Biochemist: How does a nanobody grip a site made largely of greasy side chains and bare glycine backbone? The target is subunit IIB of a bacterial PTS sugar transporter: MAKRLKLLTVCGFGVGTSLILKMTIEKVLKGNGIDAEVTNGDVTTASGAGADVIFTSNELYSQLKGNVSVPVIQIDNFMSSDEISEKALPVINKLI

The starting nanobody, numbered sequentially along its chain, is: QVKLEESGGGLVQAGGSLRLSCAASGSTSSIKVMGWFRQAPGKEREFVADIILSSGSAYYADSVKGRFTIYRDNYKNTVYLQMNSLKPEDTAVYYCNAVDPTNFRQYWGQGTQVTVSS

The two are predicted to dock like this:
Amino acid sequence: MAKRLKLLTVCGFGVGTSLILKMTIEKVLKGNGIDAEVTNGDVTTASGAGADVIFTSNELYSQLKGNVSVPVIQIDNFMSSDEISEKALPVINKLI
Amino acid sequence: QVKLEESGGGLVQAGGSLRLSCAASGSTSSIKVMGWFRQAPGKEREFVADIILSSGSAYYADSVKGRFTIYRDNYKNTVYLQMNSLKPEDTAVYYCNAVDPTNFRQYWGQGTQVTVSS
């Protein structure tokens, strides 16, 4: 529990769209009292980023899942705190 | 379905200005972000600017900061890109982009040519 998780978002969209996903994840983390770092990354460098969990879009999911050793979580609705909570919290809670 | 119509491209001398427009029509209620990408011949399509429609918060590629301004008219479902201090390296086809982040969908326009002559 002492380590601070590093969460990476990889979605392949513009800056405003990537920020929406990051902000929704940060809202879920805050609402659950979880202190984690959320950064945006690129699909080509994701394996070397040192992330503990990767959040991604449907488009990039299969590419990332085959190339990284950490959990990859596909998010369909970037504005849904409910979706992110349901998919991410079981994974995150096992790591903290 | 969402359709995007770009306009405002053309030929301009270096140091000049152009304003691009992109009007969205169709099922636009789920569109939350609109913006612009560009592609020069032989290069990958690159991000230029986008804007979150609800807040008006705008974001820019470093190469255009201070020269380009994106802004919205939500009443008309239209975004604009004001391009000032144009340089030959800004020459590209500019594509409007609209994003529905709730359904992981994005839409592209057909593109409008911007040519900046020295």

Structural biologist: Every structure and binding effect here is computed, with no assay behind it. The binder's Asp50 hydrogen-bonds to the backbone of target Val15 and Gly16, surrounded by binder Phe47, Ile52 and Tyr59. In CDR3, Pro101 makes a backbone hydrogen bond with target Phe78, and its neighbors cover target Phe13 and Met79.

Biochemist: With that as the parent, what would you expect D50N/I52N/V99T to do to binding?

Structural biologist: The prediction is that it weakens it greatly. The parent's three residues meet target Val15, Gly16 and Thr17, whereas the variant has no reliable placement. Losing a charge and two hydrophobic side chains together may be too much.

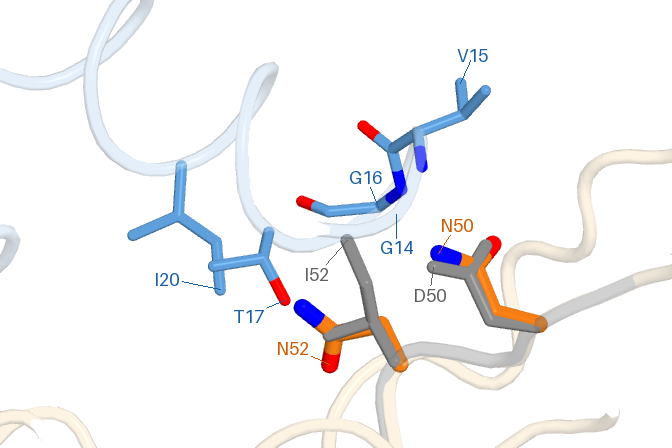
D50N/I52N laid onto the parent's pose near target Val15, Gly16 and Thr17, with old side chains gray, new ones orange and target residues blue. The close-ups each come from a single predicted structure, whose polar contacts are dashed; only those that persist from model to model count as bonds in the text.

Biochemist: Would K32Y/T102V bind less well than the parent?

Structural biologist: No, it is predicted to bind about as well. In CDR1, tyrosine rests against target Met79 as lysine does. Valine only grazes target Asn77 and Met79, where threonine sits snugly, but binder Val99 gains target Phe13. These shifts may cancel, and the parent stays.

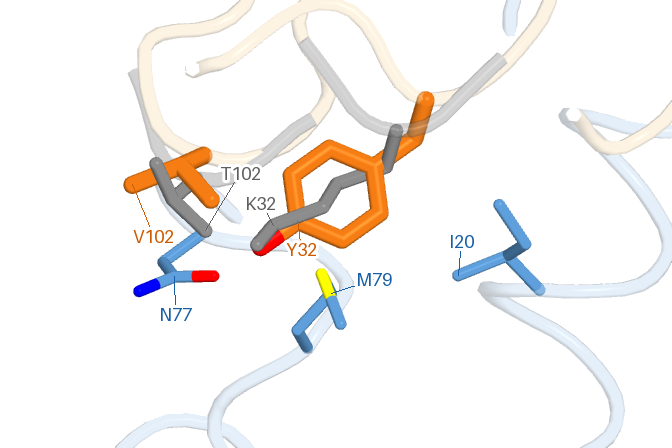
K32Y/T102V beside target Ile20, Asn77 and Met79.

Biochemist: What is the expected affinity change for V99I/T102V?

Structural biologist: A predicted decrease, with no dependable pose. Since T102V is tolerated alongside K32Y, I suspect the extra bulk at binder position 99, next to target Thr17, though that substitution is not isolated.

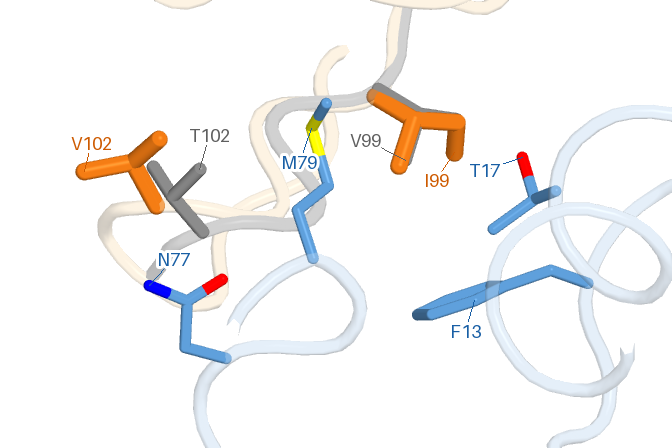
V99I/T102V laid onto the parent's pose near target Phe13, Thr17, Asn77 and Met79.

Biochemist: How does D50S/N103S/F104H fare against the parent?

Structural biologist: Worse in the prediction, and its position is uncertain. Serine may be too short for the backbone hydrogen bonds that Asp50 makes from CDR2, while histidine is more polar than the phenylalanine lying against target Phe13 and Asn58. Binder Asn103 has only a glancing contact with target Asp76 to lose.

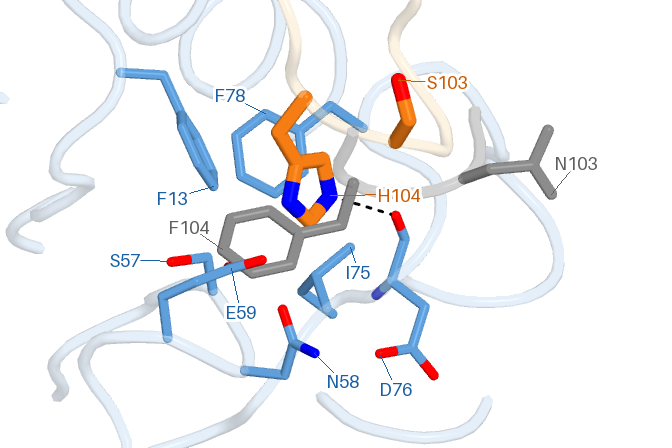
N103S/F104H near target Phe13, Asn58 and Asp76.

Biochemist: What should K32R/Y59I do to binding strength?

Structural biologist: It is expected to weaken it. Arginine keeps the charge beside target Met79, but isoleucine removes a CDR2 ring spanning target Val15, Gly16 and Leu19. That flat cover may matter, although there is no trustworthy pose to confirm it.

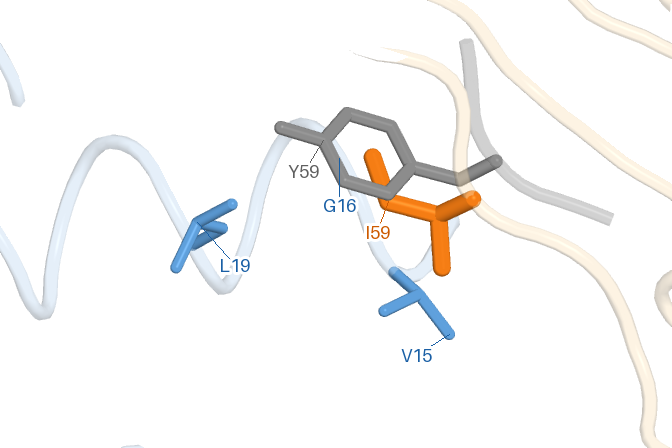
Y59I beside target Val15, Gly16 and Leu19.

Biochemist: Would V33P/I52L/Y59H bind less well?

Structural biologist: No, about as well by prediction, so it is not carried forward. Proline and leucine keep the old contacts at target Thr17 and Gly16, respectively, and both reach target Ile20. Histidine still covers target Val15 and Leu19 but leaves Gly16, and binder Val99 loses target Thr17. Gains seem to balance losses.

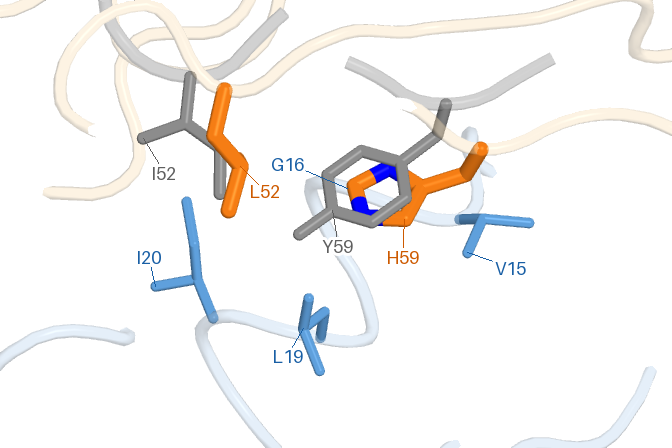
I52L/Y59H beside target Val15, Gly16, Leu19 and Ile20.

Biochemist: What affinity change is expected for D50T/P101I/F104H?

Structural biologist: A computed decrease, with no convincing docked arrangement. Three parts of the interface change at once: the carboxylate at target Val15 and Gly16, the proline at target Phe78 and Met79, and the ring against target Phe13. Isoleucine could still make a backbone hydrogen bond, but it lacks the rigidity with which proline may hold CDR3 in shape. Any of the three could be responsible.

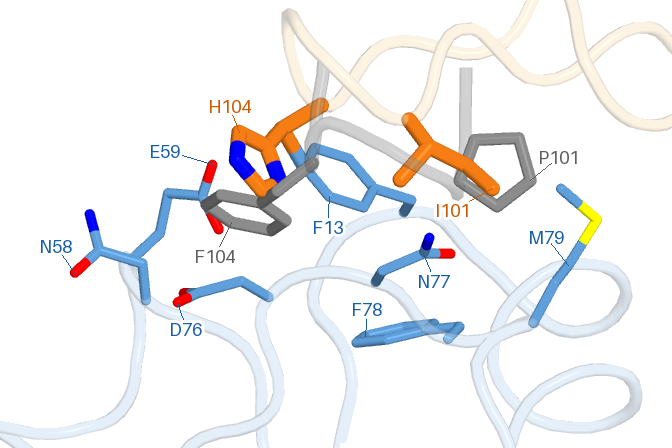
P101I/F104H near target Phe13, Asn58, Phe78 and Met79.

Biochemist: How does V33N/T102S compare with the parent?

Structural biologist: It is predicted to fare far worse, and it cannot be placed with confidence. Asparagine puts an amide where the CDR1 valine meets target Thr17, and serine trims a methyl group beside target Asn77 and Met79. Both plausibly remove useful nonpolar surface.

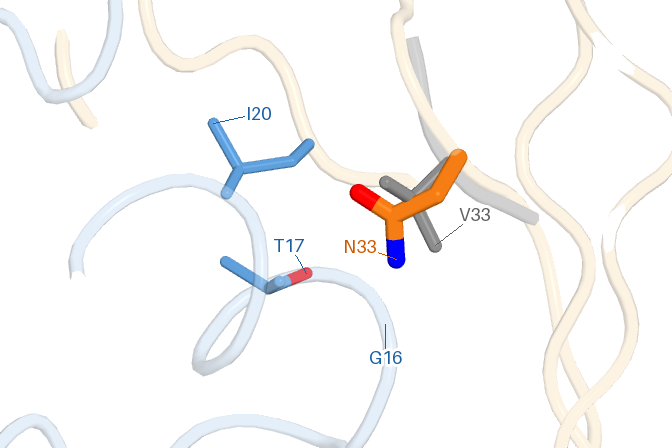
V33N laid onto the parent's pose near target Gly16, Thr17 and Ile20.

Biochemist: What would D50E/Y59F do to binding, if anything?

Structural biologist: Weaken it, according to the prediction. Glutamate keeps the charge but adds a methylene, which may push the carboxylate past the backbone of target Val15 and Gly16. Phenylalanine keeps the ring that covers target Leu19 in the parent and drops only the hydroxyl. The new contacts are uncertain, so I cannot separate the two effects.

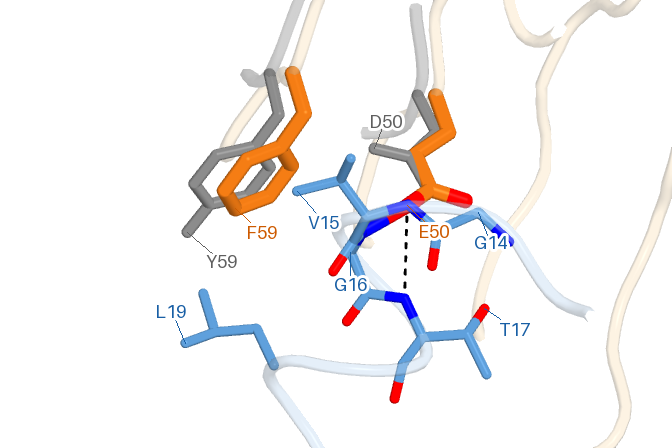
D50E/Y59F near target Val15, Gly16 and Leu19.

Biochemist: Would D50G/Y59F/N103F bind less well than the parent?

Structural biologist: Yes, less well in the model, and no clear pose emerges. Glycine has no side chain to offer the backbone of target Val15 and Gly16. The tyrosine hydroxyl goes again, and a large ring replaces an asparagine that merely brushes target Asp76. The lost hydrogen bonds are my first suspect.

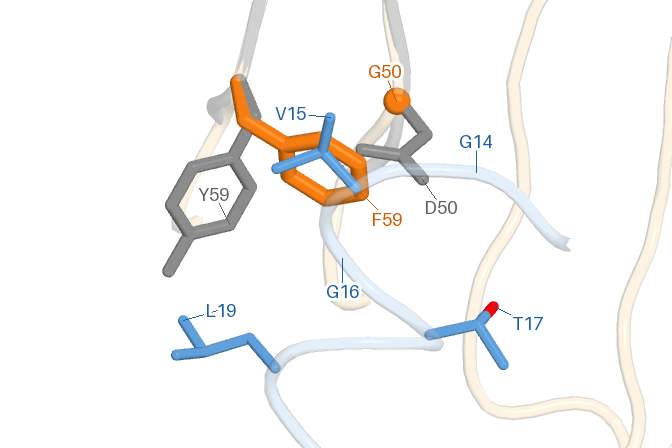
D50G/Y59F laid onto the parent's pose near target Val15, Gly16 and Leu19.

Biochemist: What is the expected affinity change for D50E/Q106N?

Structural biologist: A decrease is predicted, again without a settled placement. Asparagine shortens the CDR3 side chain that reaches target Phe13. Glutamate at binder position 50 now appears in two weaker variants with different partners, which suggests that charge alone is insufficient and that reach matters too.

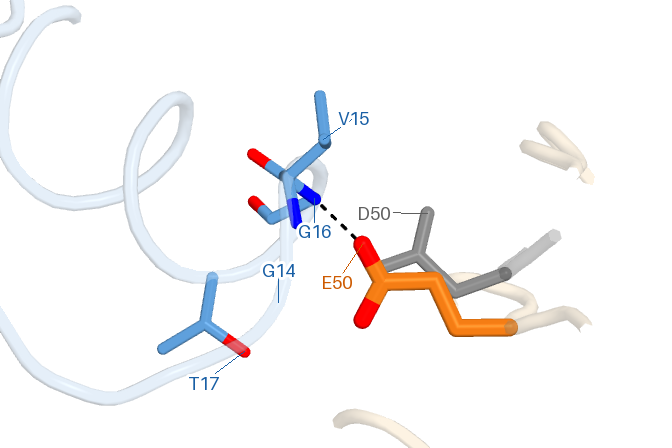
D50E beside target Gly14, Val15, Gly16 and Thr17.

Biochemist: How does K32R/V33M/P101V fare?

Structural biologist: About equally by prediction, so the parent stays. Arginine loses the lysine's contact with target Met79. Valine only skims that residue, and the backbone hydrogen bond to target Phe78 is gone. Methionine, however, spreads from target Thr17 to Gly16 and Ile20. Elsewhere, binder Phe104 gains target Thr17 and Asn77, binder Val99 trades target Thr17 for Phe13, and binder Ile52 and Thr102 let go of target Gly16 and Asn77, respectively. The interface seems to rearrange without a net gain.

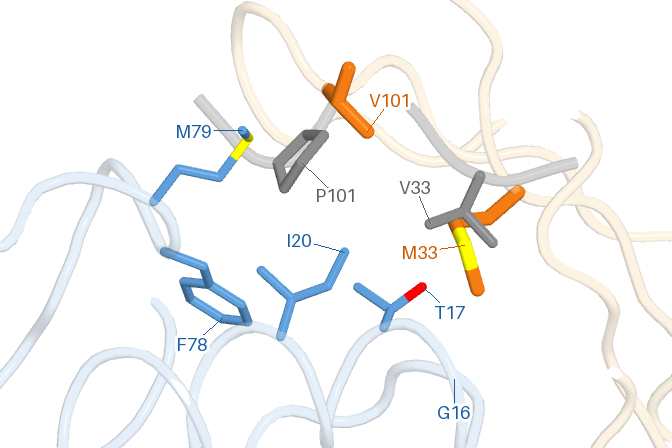
V33M/P101V near target Gly16, Thr17, Ile20, Phe78 and Met79.

Biochemist: What would you expect Y59L/F104K to do to binding?

Structural biologist: I would expect weaker binding, and the modelled pose is unreliable. Leucine, like isoleucine earlier, takes away the ring over target Val15 and Leu19. Lysine brings a charge to where phenylalanine lies against target Phe13, and stripping water from that charge could be costly.

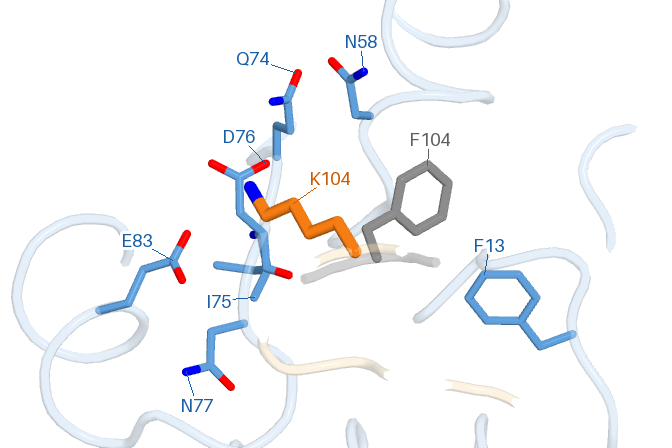
F104K laid onto the parent's pose near target Phe13, Asn58 and Asp76.

Biochemist: Would D50S/I52T bind less well?

Structural biologist: Yes, far less well by prediction, with no credible placement. Both parent residues meet target Gly16, one by hydrogen bonding and the other by nonpolar contact, and both become smaller hydroxyl side chains. The first variant also changes this pair and falls sharply. Perhaps the isoleucine shields the aspartate's hydrogen bonds from water.

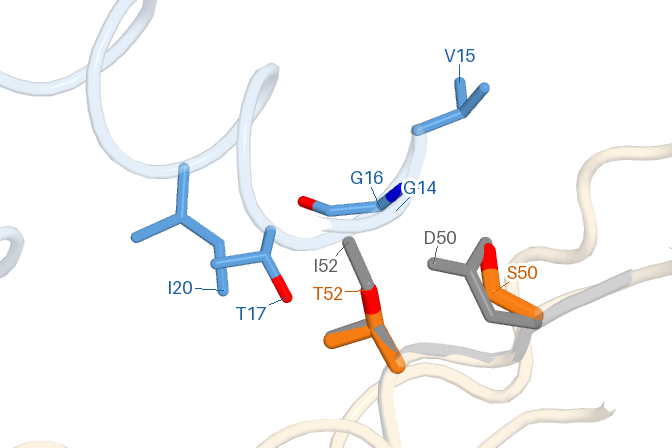
D50S/I52T laid onto the parent's pose near target Val15, Gly16 and Thr17.

Biochemist: What affinity change is expected for K32Y/F104L?

Structural biologist: A large predicted increase, and this variant becomes the parent. Tyrosine keeps the contact with target Met79. Leucine holds on to target Phe13, gives up Asn58 and picks up Ser57, Asp76 and Phe78, while binder Val99 also gains target Phe13. A branched aliphatic side chain may fit this recess better than a broad ring. Since K32Y brings no net gain alongside T102V, leucine is the likelier cause, but neither substitution appears alone.

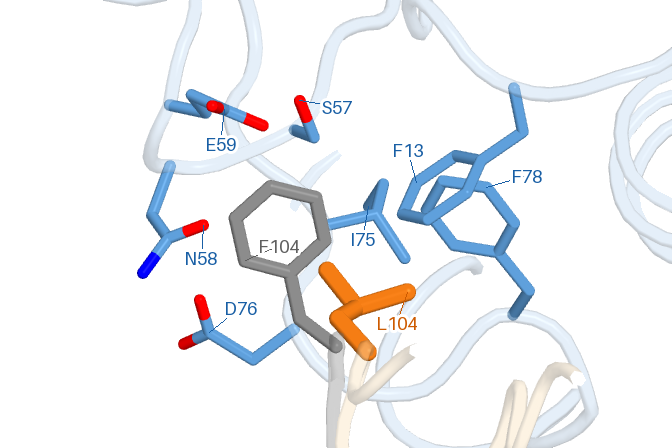
F104L among target Phe13, Ser57, Asp76 and Phe78.

Biochemist: How does T28I/Y32K/Q106E fare against this new parent?

Structural biologist: It is predicted to fare better, and it becomes the parent in turn. Binder position 28, in CDR1, makes no steady contact before or after. The restored lysine only brushes target Ile20 and Met79, and glutamate lies against target Phe13 as glutamine does. Binder Pro101 gains target Ile20, while binder Val99 loses target Thr17. These contacts do not explain the gain, though the result suggests that tyrosine at position 32 is dispensable.

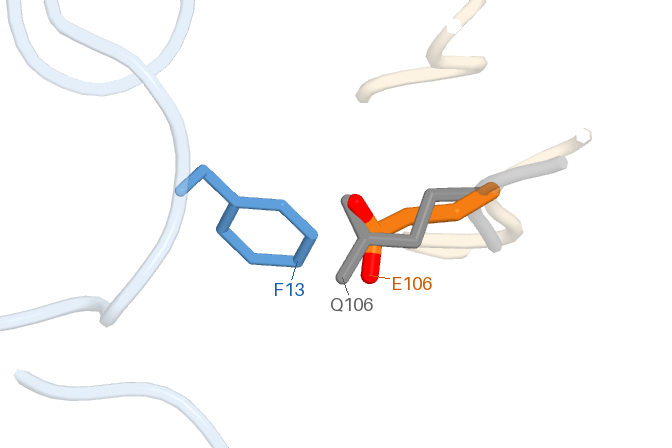
Q106E beside target Phe13.

Biochemist: What should V33L/E106W do to binding strength?

Structural biologist: It is predicted to weaken it greatly, and the nanobody adopts a different pose. Valine lightly touches target Gly16, Thr17 and Ile20, whereas leucine sits on Val15 and Gly16. Binder position 106 leaves target Phe13 for Ile20, Met23, Lys27 and Met79. The larger side chains may not fit the original arrangement, and the new contacts apparently do not compensate.

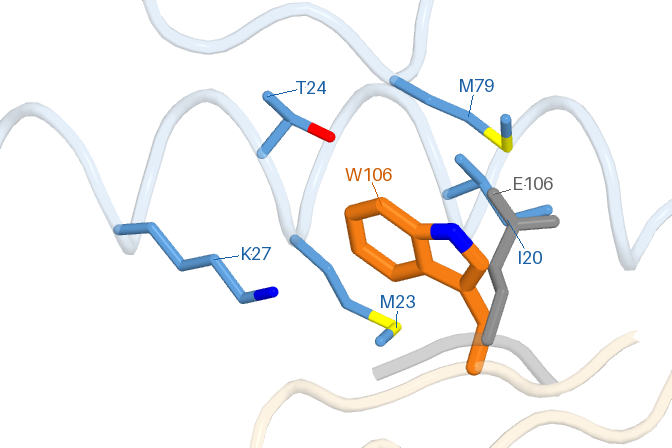
E106W near target Ile20, Met23, Lys27 and Met79, with the parent laid onto the variant's pose.

Biochemist: Would D50H/V99Y bind less well than the parent?

Structural biologist: Yes, far less well in the prediction, with no pose to rely on. Histidine replaces the carboxylate at target Val15 and Gly16 with a bulkier ring, and tyrosine puts another ring where a small valine meets target Phe13. Lost hydrogen bonds and crowding are both plausible.

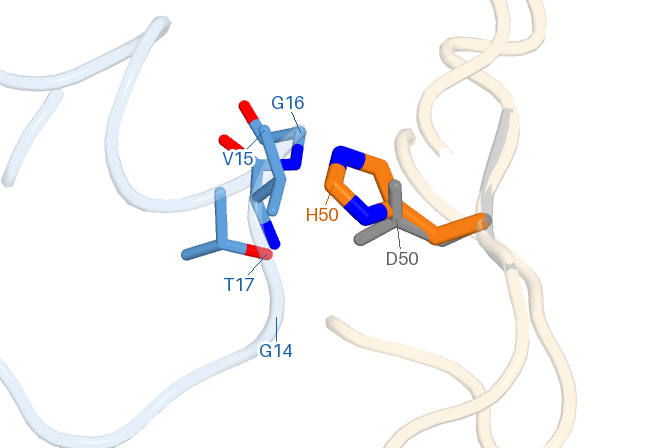
D50H laid onto the parent's pose near target Gly14, Val15, Gly16 and Thr17.

Biochemist: Which design comes out best overall?

Structural biologist: The one carrying T28I/F104L/Q106E relative to the start, with position 32 back to lysine. It is predicted to bind far better than the starting nanobody, and its interface is modelled with confidence. Its sequence is: QVKLEESGGGLVQAGGSLRLSCAASGSISSIKVMGWFRQAPGKEREFVADIILSSGSAYYADSVKGRFTIYRDNYKNTVYLQMNSLKPEDTAVYYCNAVDPTNLREYWGQGTQVTVSS

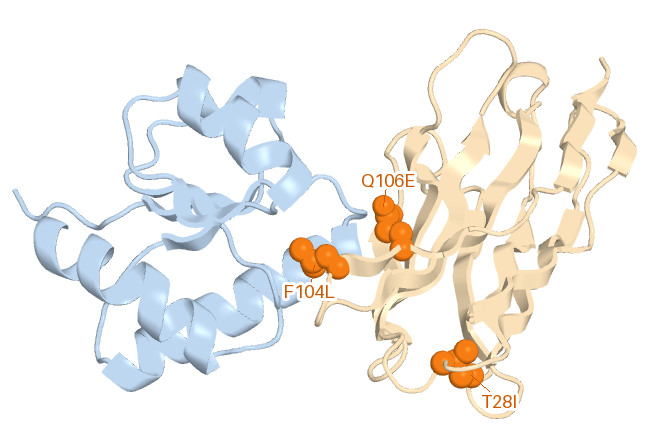
The whole final complex, with the target pale blue, the binder pale orange and the side chains of T28I/F104L/Q106E as orange spheres.

Biochemist: So what does this target want from a binder?

Structural biologist: The predictions favor aspartate at binder position 50, hydrogen-bonded to the backbone of target Val15 and Gly16. Those residues begin a helix, where exposed backbone amides generally suit a carboxylate. Every variant that replaces the aspartate fares worse, although each carries other substitutions too. Around it, the favored design keeps binder Phe47, which is never varied, an aliphatic residue at 52 and a ring at 59, where tyrosine serves and histidine is tolerated in one combination.

In CDR3, the predictions favor a small valine at 99 and leucine at 104, the latter fitting among target Phe13, Ser57, Asp76 and Phe78. Binder Pro101 and Thr102 cover target Met79, though each can be replaced in some combinations, and Glu106 lies against target Phe13. Binder position 32 looks permissive, and 33 accepts proline or methionine alongside other changes.

With the caution that substitutions always come in groups, the predictions argue against changing Asp50, putting polar residues at 33, 52 or 104, swapping the ring at 59 for an aliphatic chain, and adding bulk at 99 or 106.